Researcher: The target is a bacterial HIT domain-containing protein: MNDCIFCKIADKTIPSMTVYEDKNTLVFMDTAMDVDGHILVIPRVHAKNILDCDEETLSHLMSTVKKISRHLVNSCGYEGVNLLNASGESAGQSVGHFHIHIVPRKKGDNIDAWPHFNGAEHDTKEMFRKLVIK

The starting antibody Fv is: VH: EVQLVQSGAEVKKPGSSVKVSCKASGYTFSPHDISWVRQAPGQGLEWMGEILPIFDLTYYAQKFQGRVTITADESTSTAYMELSSLRSEDTAVYYCARLQSHVPENGPYWGQGTLVTVSS VL: NFMLTQPHSVSESPGKTVTISCTRSSGSIDDFFVQWYQQRPGSAPTTVIYRANKRPSGVPDRFSGSIDSSSNSASLTISGLKTEDEADYYCQSLKHGEHDYVFGGGTKLTVL

Here is the predicted structure of the unmutated complex.
């Protein structure tokens, strides 16, 4: 199947509660009711995730993420934002259209957006040798 | 065929209200915005506001905030625009329009217009 | 809070080409799609260009739209002018968020 639900939202085939839109980007409410003000930002052009997104599309997307984040803090009374993205199945990507979650934050909101990790299996120098770009 | 058919011309006194209807056909009504645009005699086009019927979300131009109410009835595929506290300056042709440009086919569509005359 | 500025009037002879400009006063013309509407006397507007350069079905290919980033403007070009093209033409920018849809002031095209 080559239908993408986020593509259909972007071309208005499926409706959304739109927070912001321009010719490159659509910003709309996530309806999961998991946190207050959960927002999704997507490119209108289909890209699976950050790994296959072209530079121009990525640039427009991140510019819009900045605009929305500033709006939440400067105009909506929030103190910060979390930006969340999953690229790839092992990271938990469930929709195959690149999207960034914006979760508005304020002191005392009781949201746990930063999990505890179980610790590293390998020494930091060993990991540096593996990851360094020559 | 997409059609937006509006109610007929009205003559109103200053201080009264007018409610114009816009019946849509030829497409699925509720997922698409309906805008209201007016045009005073010899003047340009002026956006007043819009409704997205599926969520009952409305947006109003700042100039009309407080005087205009836009509603929709999904069961009849009809949008309404009500303008209150009318003055002679509100004499205009009022259009409904589907102005969304991201819909895949053919772009915006306009109703035929409704002349509202406000005379004392 | 931006304006779209069009010339008040333009005129040209049948068979010639005319270009109508639409200049955005603030923000980038490239960020939002521009639509163009034709309005004949006594009639509702009709769409001749949407999404900056797309033509609806039934609009002749002598109508075209373009964007000039350097002048922050959009243009409607009508080639092979016909007397039936005599009308008012309006540009419009895409609505988003906190801002209204904005129409240009309109351009009266006379075909002489």

Modeller: All structures here, and all verdicts on whether binding rises, falls or holds, are computed rather than measured.

Researcher: With each chain numbered sequentially, H: and L: marking the antibody's heavy and light chains, and target residues unprefixed, what happens with alanine in place of H:Pro104, histidine in place of L:Lys95 and glutamine in place of L:His96?

Modeller: Predicted binding is far weaker than for the start, which remains the template, our best design so far. Of the original residues, L:His96 grazes Tyr20 and the others have no consistent target contact. The mutant cannot be placed reliably, and the contacts don't explain why.

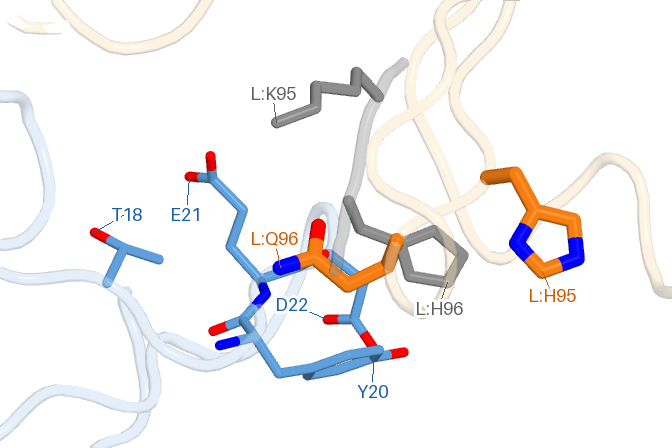
Glutamine in place of L:His96 and histidine in place of L:Lys95, overlaid on the template's pose near Tyr20 and Glu21, with old side chains gray, new ones orange and target residues blue. Only one of the repeated predictions is pictured each time, with dashes for its possible hydrogen bonds; some don't hold up in repeat predictions, and the text doesn't count them.

Researcher: What about isoleucine in place of H:Phe55 and tyrosine in place of H:Gln100?

Modeller: That mutant is a much poorer predicted binder, with no dependable pose. H:Phe55 lies across the target loop at Pro15, Ser16 and Met17, whereas H:Gln100 only brushes Lys12. Isoleucine may cover that patch less well than a flat ring, though either mutation could be responsible.

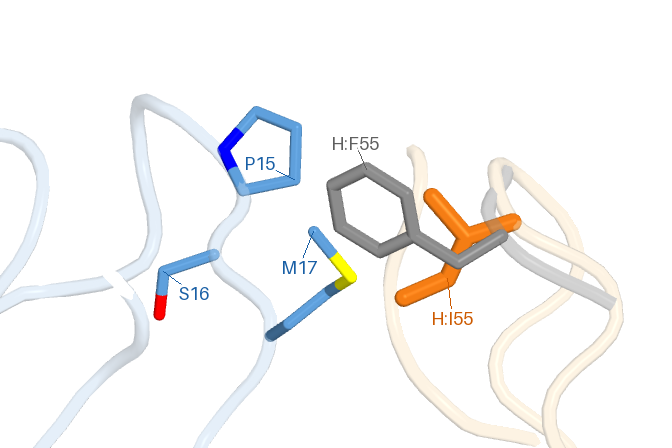
Isoleucine in place of H:Phe55, overlaid on the template's pose beside Pro15, Ser16 and Met17.

Researcher: And threonine in place of H:Pro104, with tyrosine in place of L:Phe32?

Modeller: It is expected to be a far weaker binder. L:Phe32 rests against Tyr20 and Asp22, but the new contacts are uncertain. H:Pro104 has no steady contact to lose; proline restricts the backbone, so its role could be to shape CDR-H3.

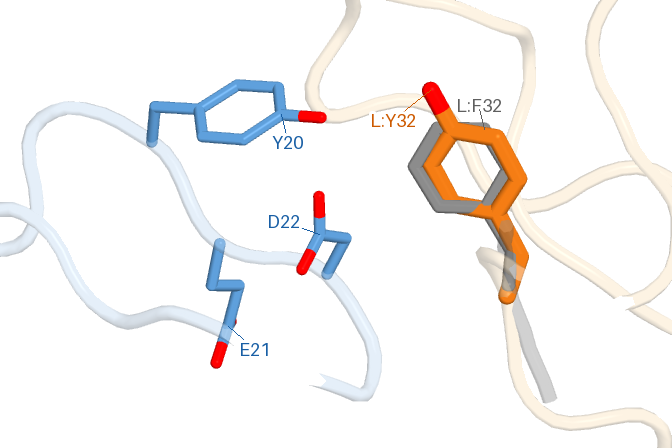
Tyrosine in place of L:Phe32, overlaid on the template's pose near Tyr20 and Asp22.

Researcher: How do histidine in place of H:Pro104 and tryptophan in place of L:His96 fare?

Modeller: Predicted binding is much weaker, and the pose is unreliable. Only a glancing contact between L:His96 and Tyr20 is directly at stake. Altered loop shape or tryptophan's bulk might matter, but the contacts cannot say.

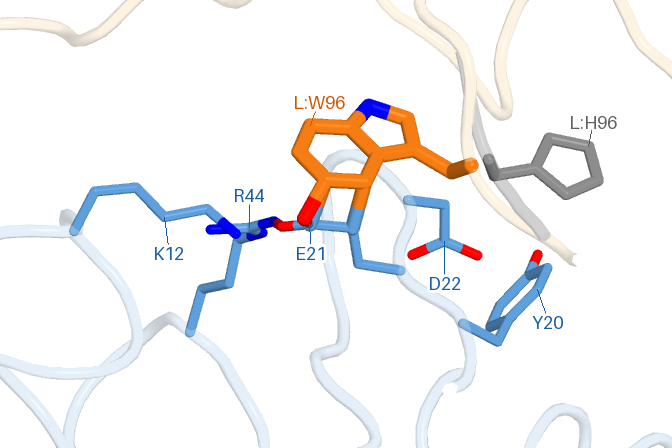
Tryptophan in place of L:His96, with the target's Tyr20, Glu21 and Arg44.

Researcher: Take leucine in place of H:Ile54, lysine in place of L:Asp30 and glycine in place of L:Asp31.

Modeller: This is a far poorer predicted binder, with no trustworthy placement. In the template, H:Ile54 touches Pro15, and both aspartates hydrogen-bond to Lys23 through their backbones. Such bonds can survive substitution, but glycine may loosen the loop, and the added positive charge may repel Lys23.

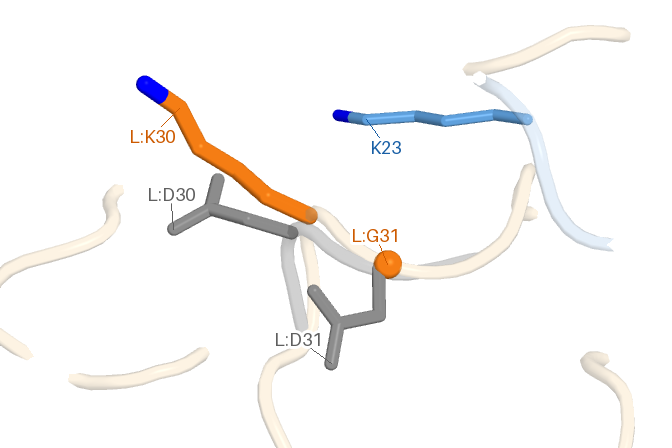
Lysine in place of L:Asp30 and glycine in place of L:Asp31, overlaid on the template's pose by Lys23.

Researcher: What of tyrosine in place of L:Phe32, and glutamine in place of both L:Phe33 and L:Lys95?

Modeller: Predicted binding is far weaker. L:Phe32 normally meets Tyr20 and Asp22, L:Phe33 lies against Lys23, and L:Lys95 has no regular partner. A ring suits lysine's long hydrocarbon stem, so losing L:Phe33 could be costly, but without a clear pose that is conjecture.

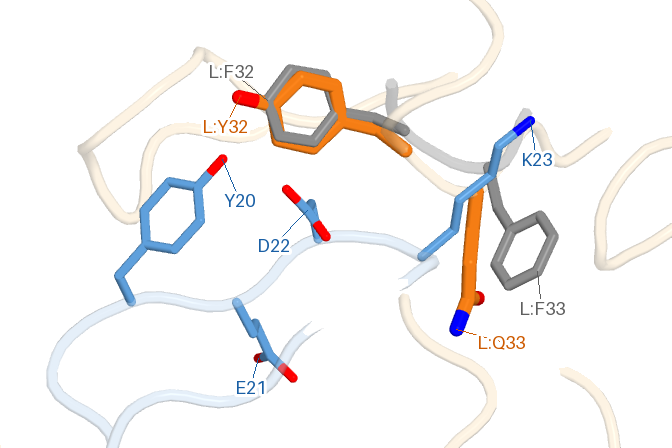
Tyrosine in place of L:Phe32 and glutamine in place of L:Phe33, overlaid on the template's pose along Tyr20 to Lys23.

Researcher: Suppose we have glutamate in place of H:His32, valine in place of H:Phe55 and lysine in place of H:Val103.

Modeller: The mutant is expected to be a much weaker binder, and its position is unresolved. H:His32 skims Lys12, and H:Val103 skims Asp11 and Lys12. Valine may be too small to span Pro15 to Met17 as H:Phe55 does, although the new charges could also contribute.

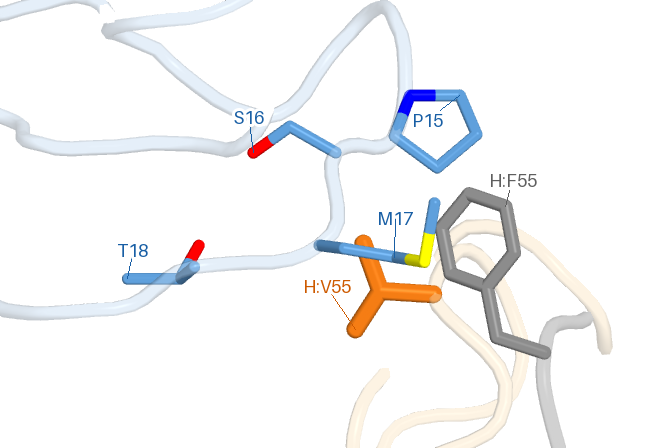
Valine in place of H:Phe55, overlaid on the template's pose along Pro15 to Thr18.

Researcher: What happens with tyrosine in place of H:Pro31 and proline in place of L:Glu98?

Modeller: Predicted binding is stronger, so both mutations enter the template. H:Tyr31 keeps the contact with Pro15. Where L:Glu98 has no lasting contact, L:Pro98 settles against Thr18, Tyr20 and Glu21. Proline may stiffen CDR-L3 while removing a negative charge near Glu21. Elsewhere, H:His32 now presses on Lys12, and H:His102 meets Glu21 and hydrogen-bonds to Arg44. Neither mutation can be credited alone.

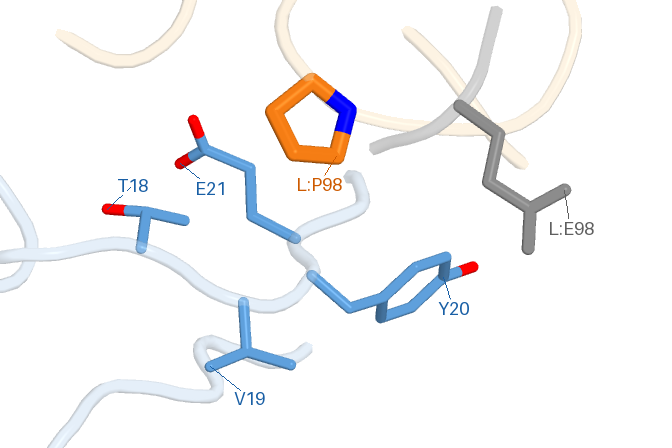
Proline in place of L:Glu98 along Thr18 to Glu21, with the earlier binder overlaid on the mutant's pose.

Researcher: On that template, what about histidine in place of H:Phe55 and glutamine in place of L:Pro98?

Modeller: It is a much poorer predicted binder, lacking a credible pose. The original residues cover Pro15 to Met17 and the patch of Thr18, Tyr20 and Glu21. Both replacements are more polar and may fit those surfaces less well.

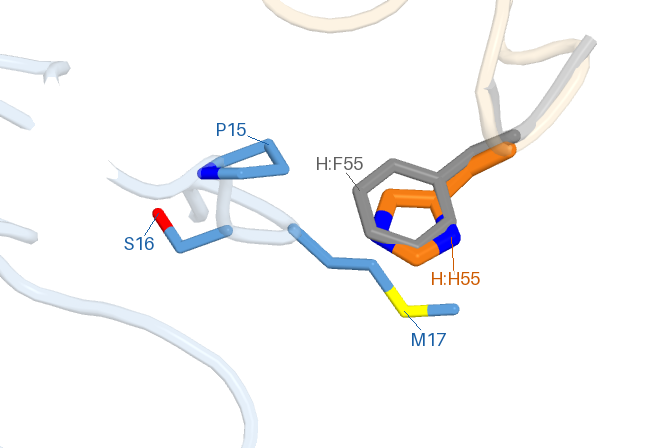
Histidine in place of H:Phe55, with the target's Pro15, Ser16 and Met17.

Researcher: And leucine in place of H:Ile54, histidine in place of L:Phe32 and leucine in place of L:His96?

Modeller: Predicted binding is weaker. Each position keeps its partner: Pro15, Asp22 and, faintly, Tyr20, respectively. L:His99 gains a hydrogen bond to the Thr18 backbone, while H:His32 loses its packing against Lys12. That loss may count, but the contacts offer no clear explanation.

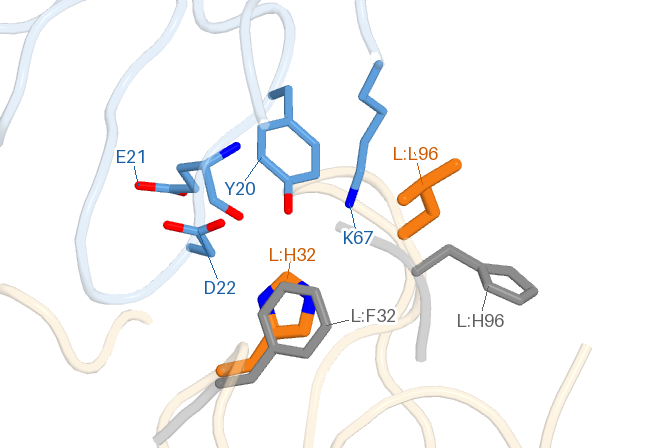
Histidine in place of L:Phe32 and leucine in place of L:His96, near Tyr20, Glu21 and Asp22.

Researcher: Consider valine in place of H:Tyr31, phenylalanine in place of H:Leu52 and leucine in place of L:Phe33.

Modeller: That is expected to be a far weaker binder. It gives up the rings against Pro15 and Lys23 and adds bulk where H:Leu52 just reaches Ser16. Lost packing and crowding are both plausible, but there is no reliable pose to distinguish them.

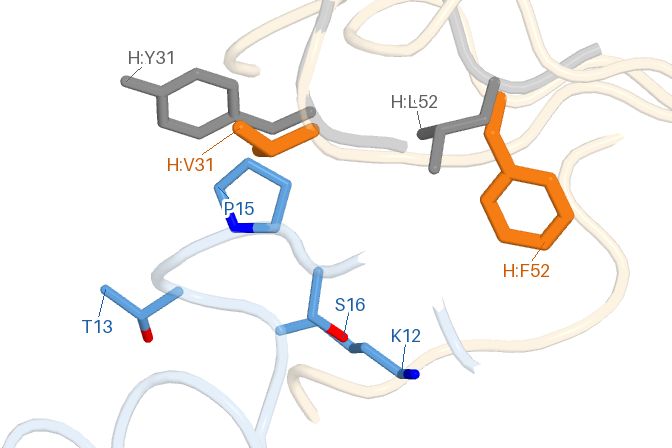
Phenylalanine in place of H:Leu52 and valine in place of H:Tyr31, overlaid on the template's pose near Pro15 and Ser16.

Researcher: How about lysine in place of H:Phe55 and leucine in place of L:Pro98?

Modeller: Predicted binding is much weaker, with the placement in doubt. Lysine brings a charge to the position covering Pro15 to Met17, a largely nonpolar patch. Leucine keeps the position facing Thr18, Tyr20 and Glu21 nonpolar but lacks proline's rigidity. Either could hurt.

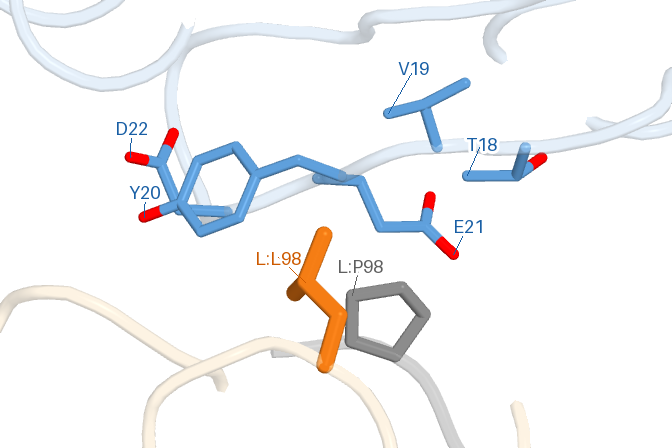
Leucine in place of L:Pro98, overlaid on the template's pose along Thr18 to Asp22.

Researcher: What comes of aspartate in place of H:His32, asparagine in place of H:Pro104 and arginine in place of L:Phe32?

Modeller: The result is a far poorer predicted binder. H:Asp32 loses the packing against Lys12, H:Asn104 grazes Thr13 instead of Asp11, and L:Arg32 trades packing against Asp22 for faint contacts along Tyr20 to Lys23. H:His102 also leaves Glu21 and Arg44 for Lys12. A new salt bridge from L:Asp30 to Lys23 and contact between L:Leu94 and Glu21 apparently cannot compensate.

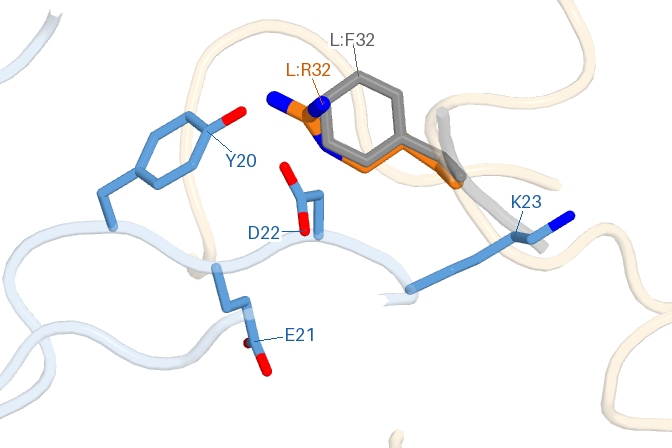
Arginine in place of L:Phe32, beside Tyr20 to Lys23.

Researcher: And lysine in place of L:Asp31, with tyrosine in place of L:Phe32?

Modeller: Predicted binding is about the same, so the template stays. L:Lys31 keeps the backbone-to-backbone hydrogen bond with Lys23 and adds contact with Asp22. L:Tyr32 still meets Asp22 and now both touches and hydrogen-bonds to Tyr20, while L:Asp30 gains a salt bridge to Lys23. However, L:Lys31 sits near Lys67, and repulsion may cancel those gains. Tyrosine's tolerance here suggests that its companion mutations mattered in the earlier mutants, though the template differs.

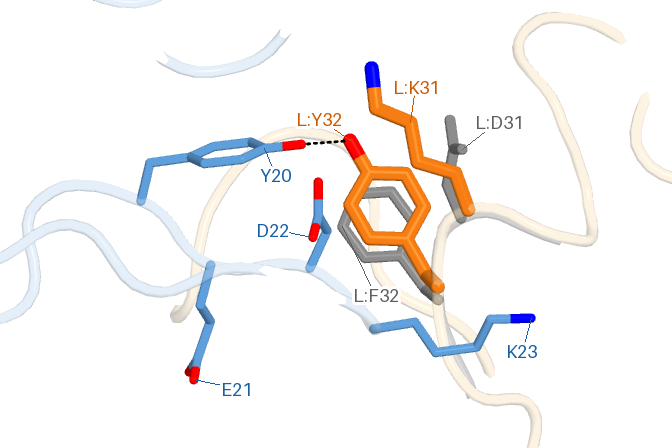
Lysine in place of L:Asp31 and tyrosine in place of L:Phe32, beside Tyr20 to Lys23.

Researcher: What about proline in place of H:His102, aspartate in place of L:Ala52 and asparagine in place of L:His96?

Modeller: This mutant is a better predicted binder and becomes the template. Unlike the alanine, which has no stable contact, L:Asp52 forms a salt bridge with Lys23. H:Pro102 gives up Glu21 and Arg44 to rest against Lys12, and L:Asn96 brushes Tyr20 as the histidine does. H:Val103 loses its packing against Lys12, and L:Asp30 its backbone hydrogen bond to Lys23. The charge pairing and a stiffer CDR-H3 may outweigh these losses, but their shares are unknown.

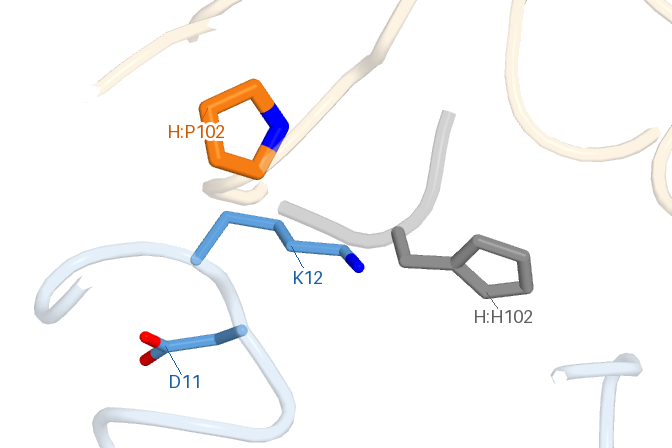
Proline in place of H:His102 near Asp11 and Lys12, with the earlier binder overlaid on the mutant's pose.

Researcher: Which design is best overall?

Modeller: That one, carrying H:Tyr31, H:Pro102, L:Asp52, L:Asn96 and L:Pro98. It is expected to be a far stronger binder than the start, with moderate confidence in its modelled interface. Its sequence is: VH: EVQLVQSGAEVKKPGSSVKVSCKASGYTFSYHDISWVRQAPGQGLEWMGEILPIFDLTYYAQKFQGRVTITADESTSTAYMELSSLRSEDTAVYYCARLQSPVPENGPYWGQGTLVTVSS VL: NFMLTQPHSVSESPGKTVTISCTRSSGSIDDFFVQWYQQRPGSAPTTVIYRDNKRPSGVPDRFSGSIDSSSNSASLTISGLKTEDEADYYCQSLKNGPHDYVFGGGTKLTVL

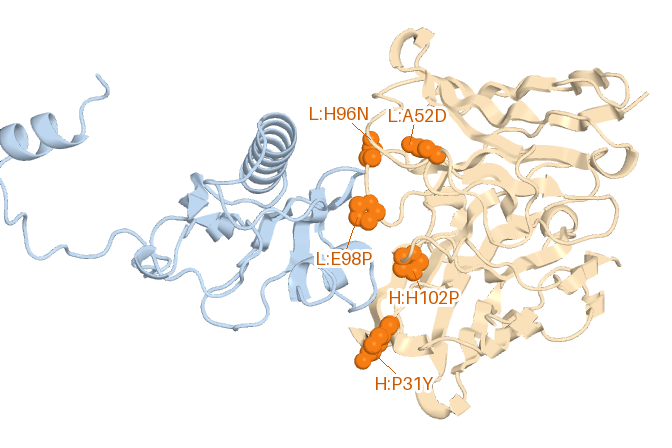
The whole final complex, with the target pale blue, the binder pale orange and side chains that differ from the start as orange spheres.

Researcher: So what does this target want from a binder?

Modeller: The predictions favor nonpolar and aromatic cover over Pro15 to Met17, from H:Tyr31, H:Ile54, H:Phe55 and H:Leu57, with the rings of H:His32 and H:Pro102 against Lys12. Along the strand from Tyr20 to Asp22, they favor compact L:Pro98 and an aromatic ring such as L:Phe32, where tyrosine can also be tolerated. Lys23 is best met by the ring of L:Phe33, the backbone of L:Asp31 and the negative charge of L:Asp52.

They disfavor smaller or polar replacements for H:Phe55, acids in place of H:His32, and losing L:Phe33, L:Pro98 or H:Pro104, even though H:Pro104 hardly reaches the target. Every mutant combines mutations, so each of these preferences is an inference.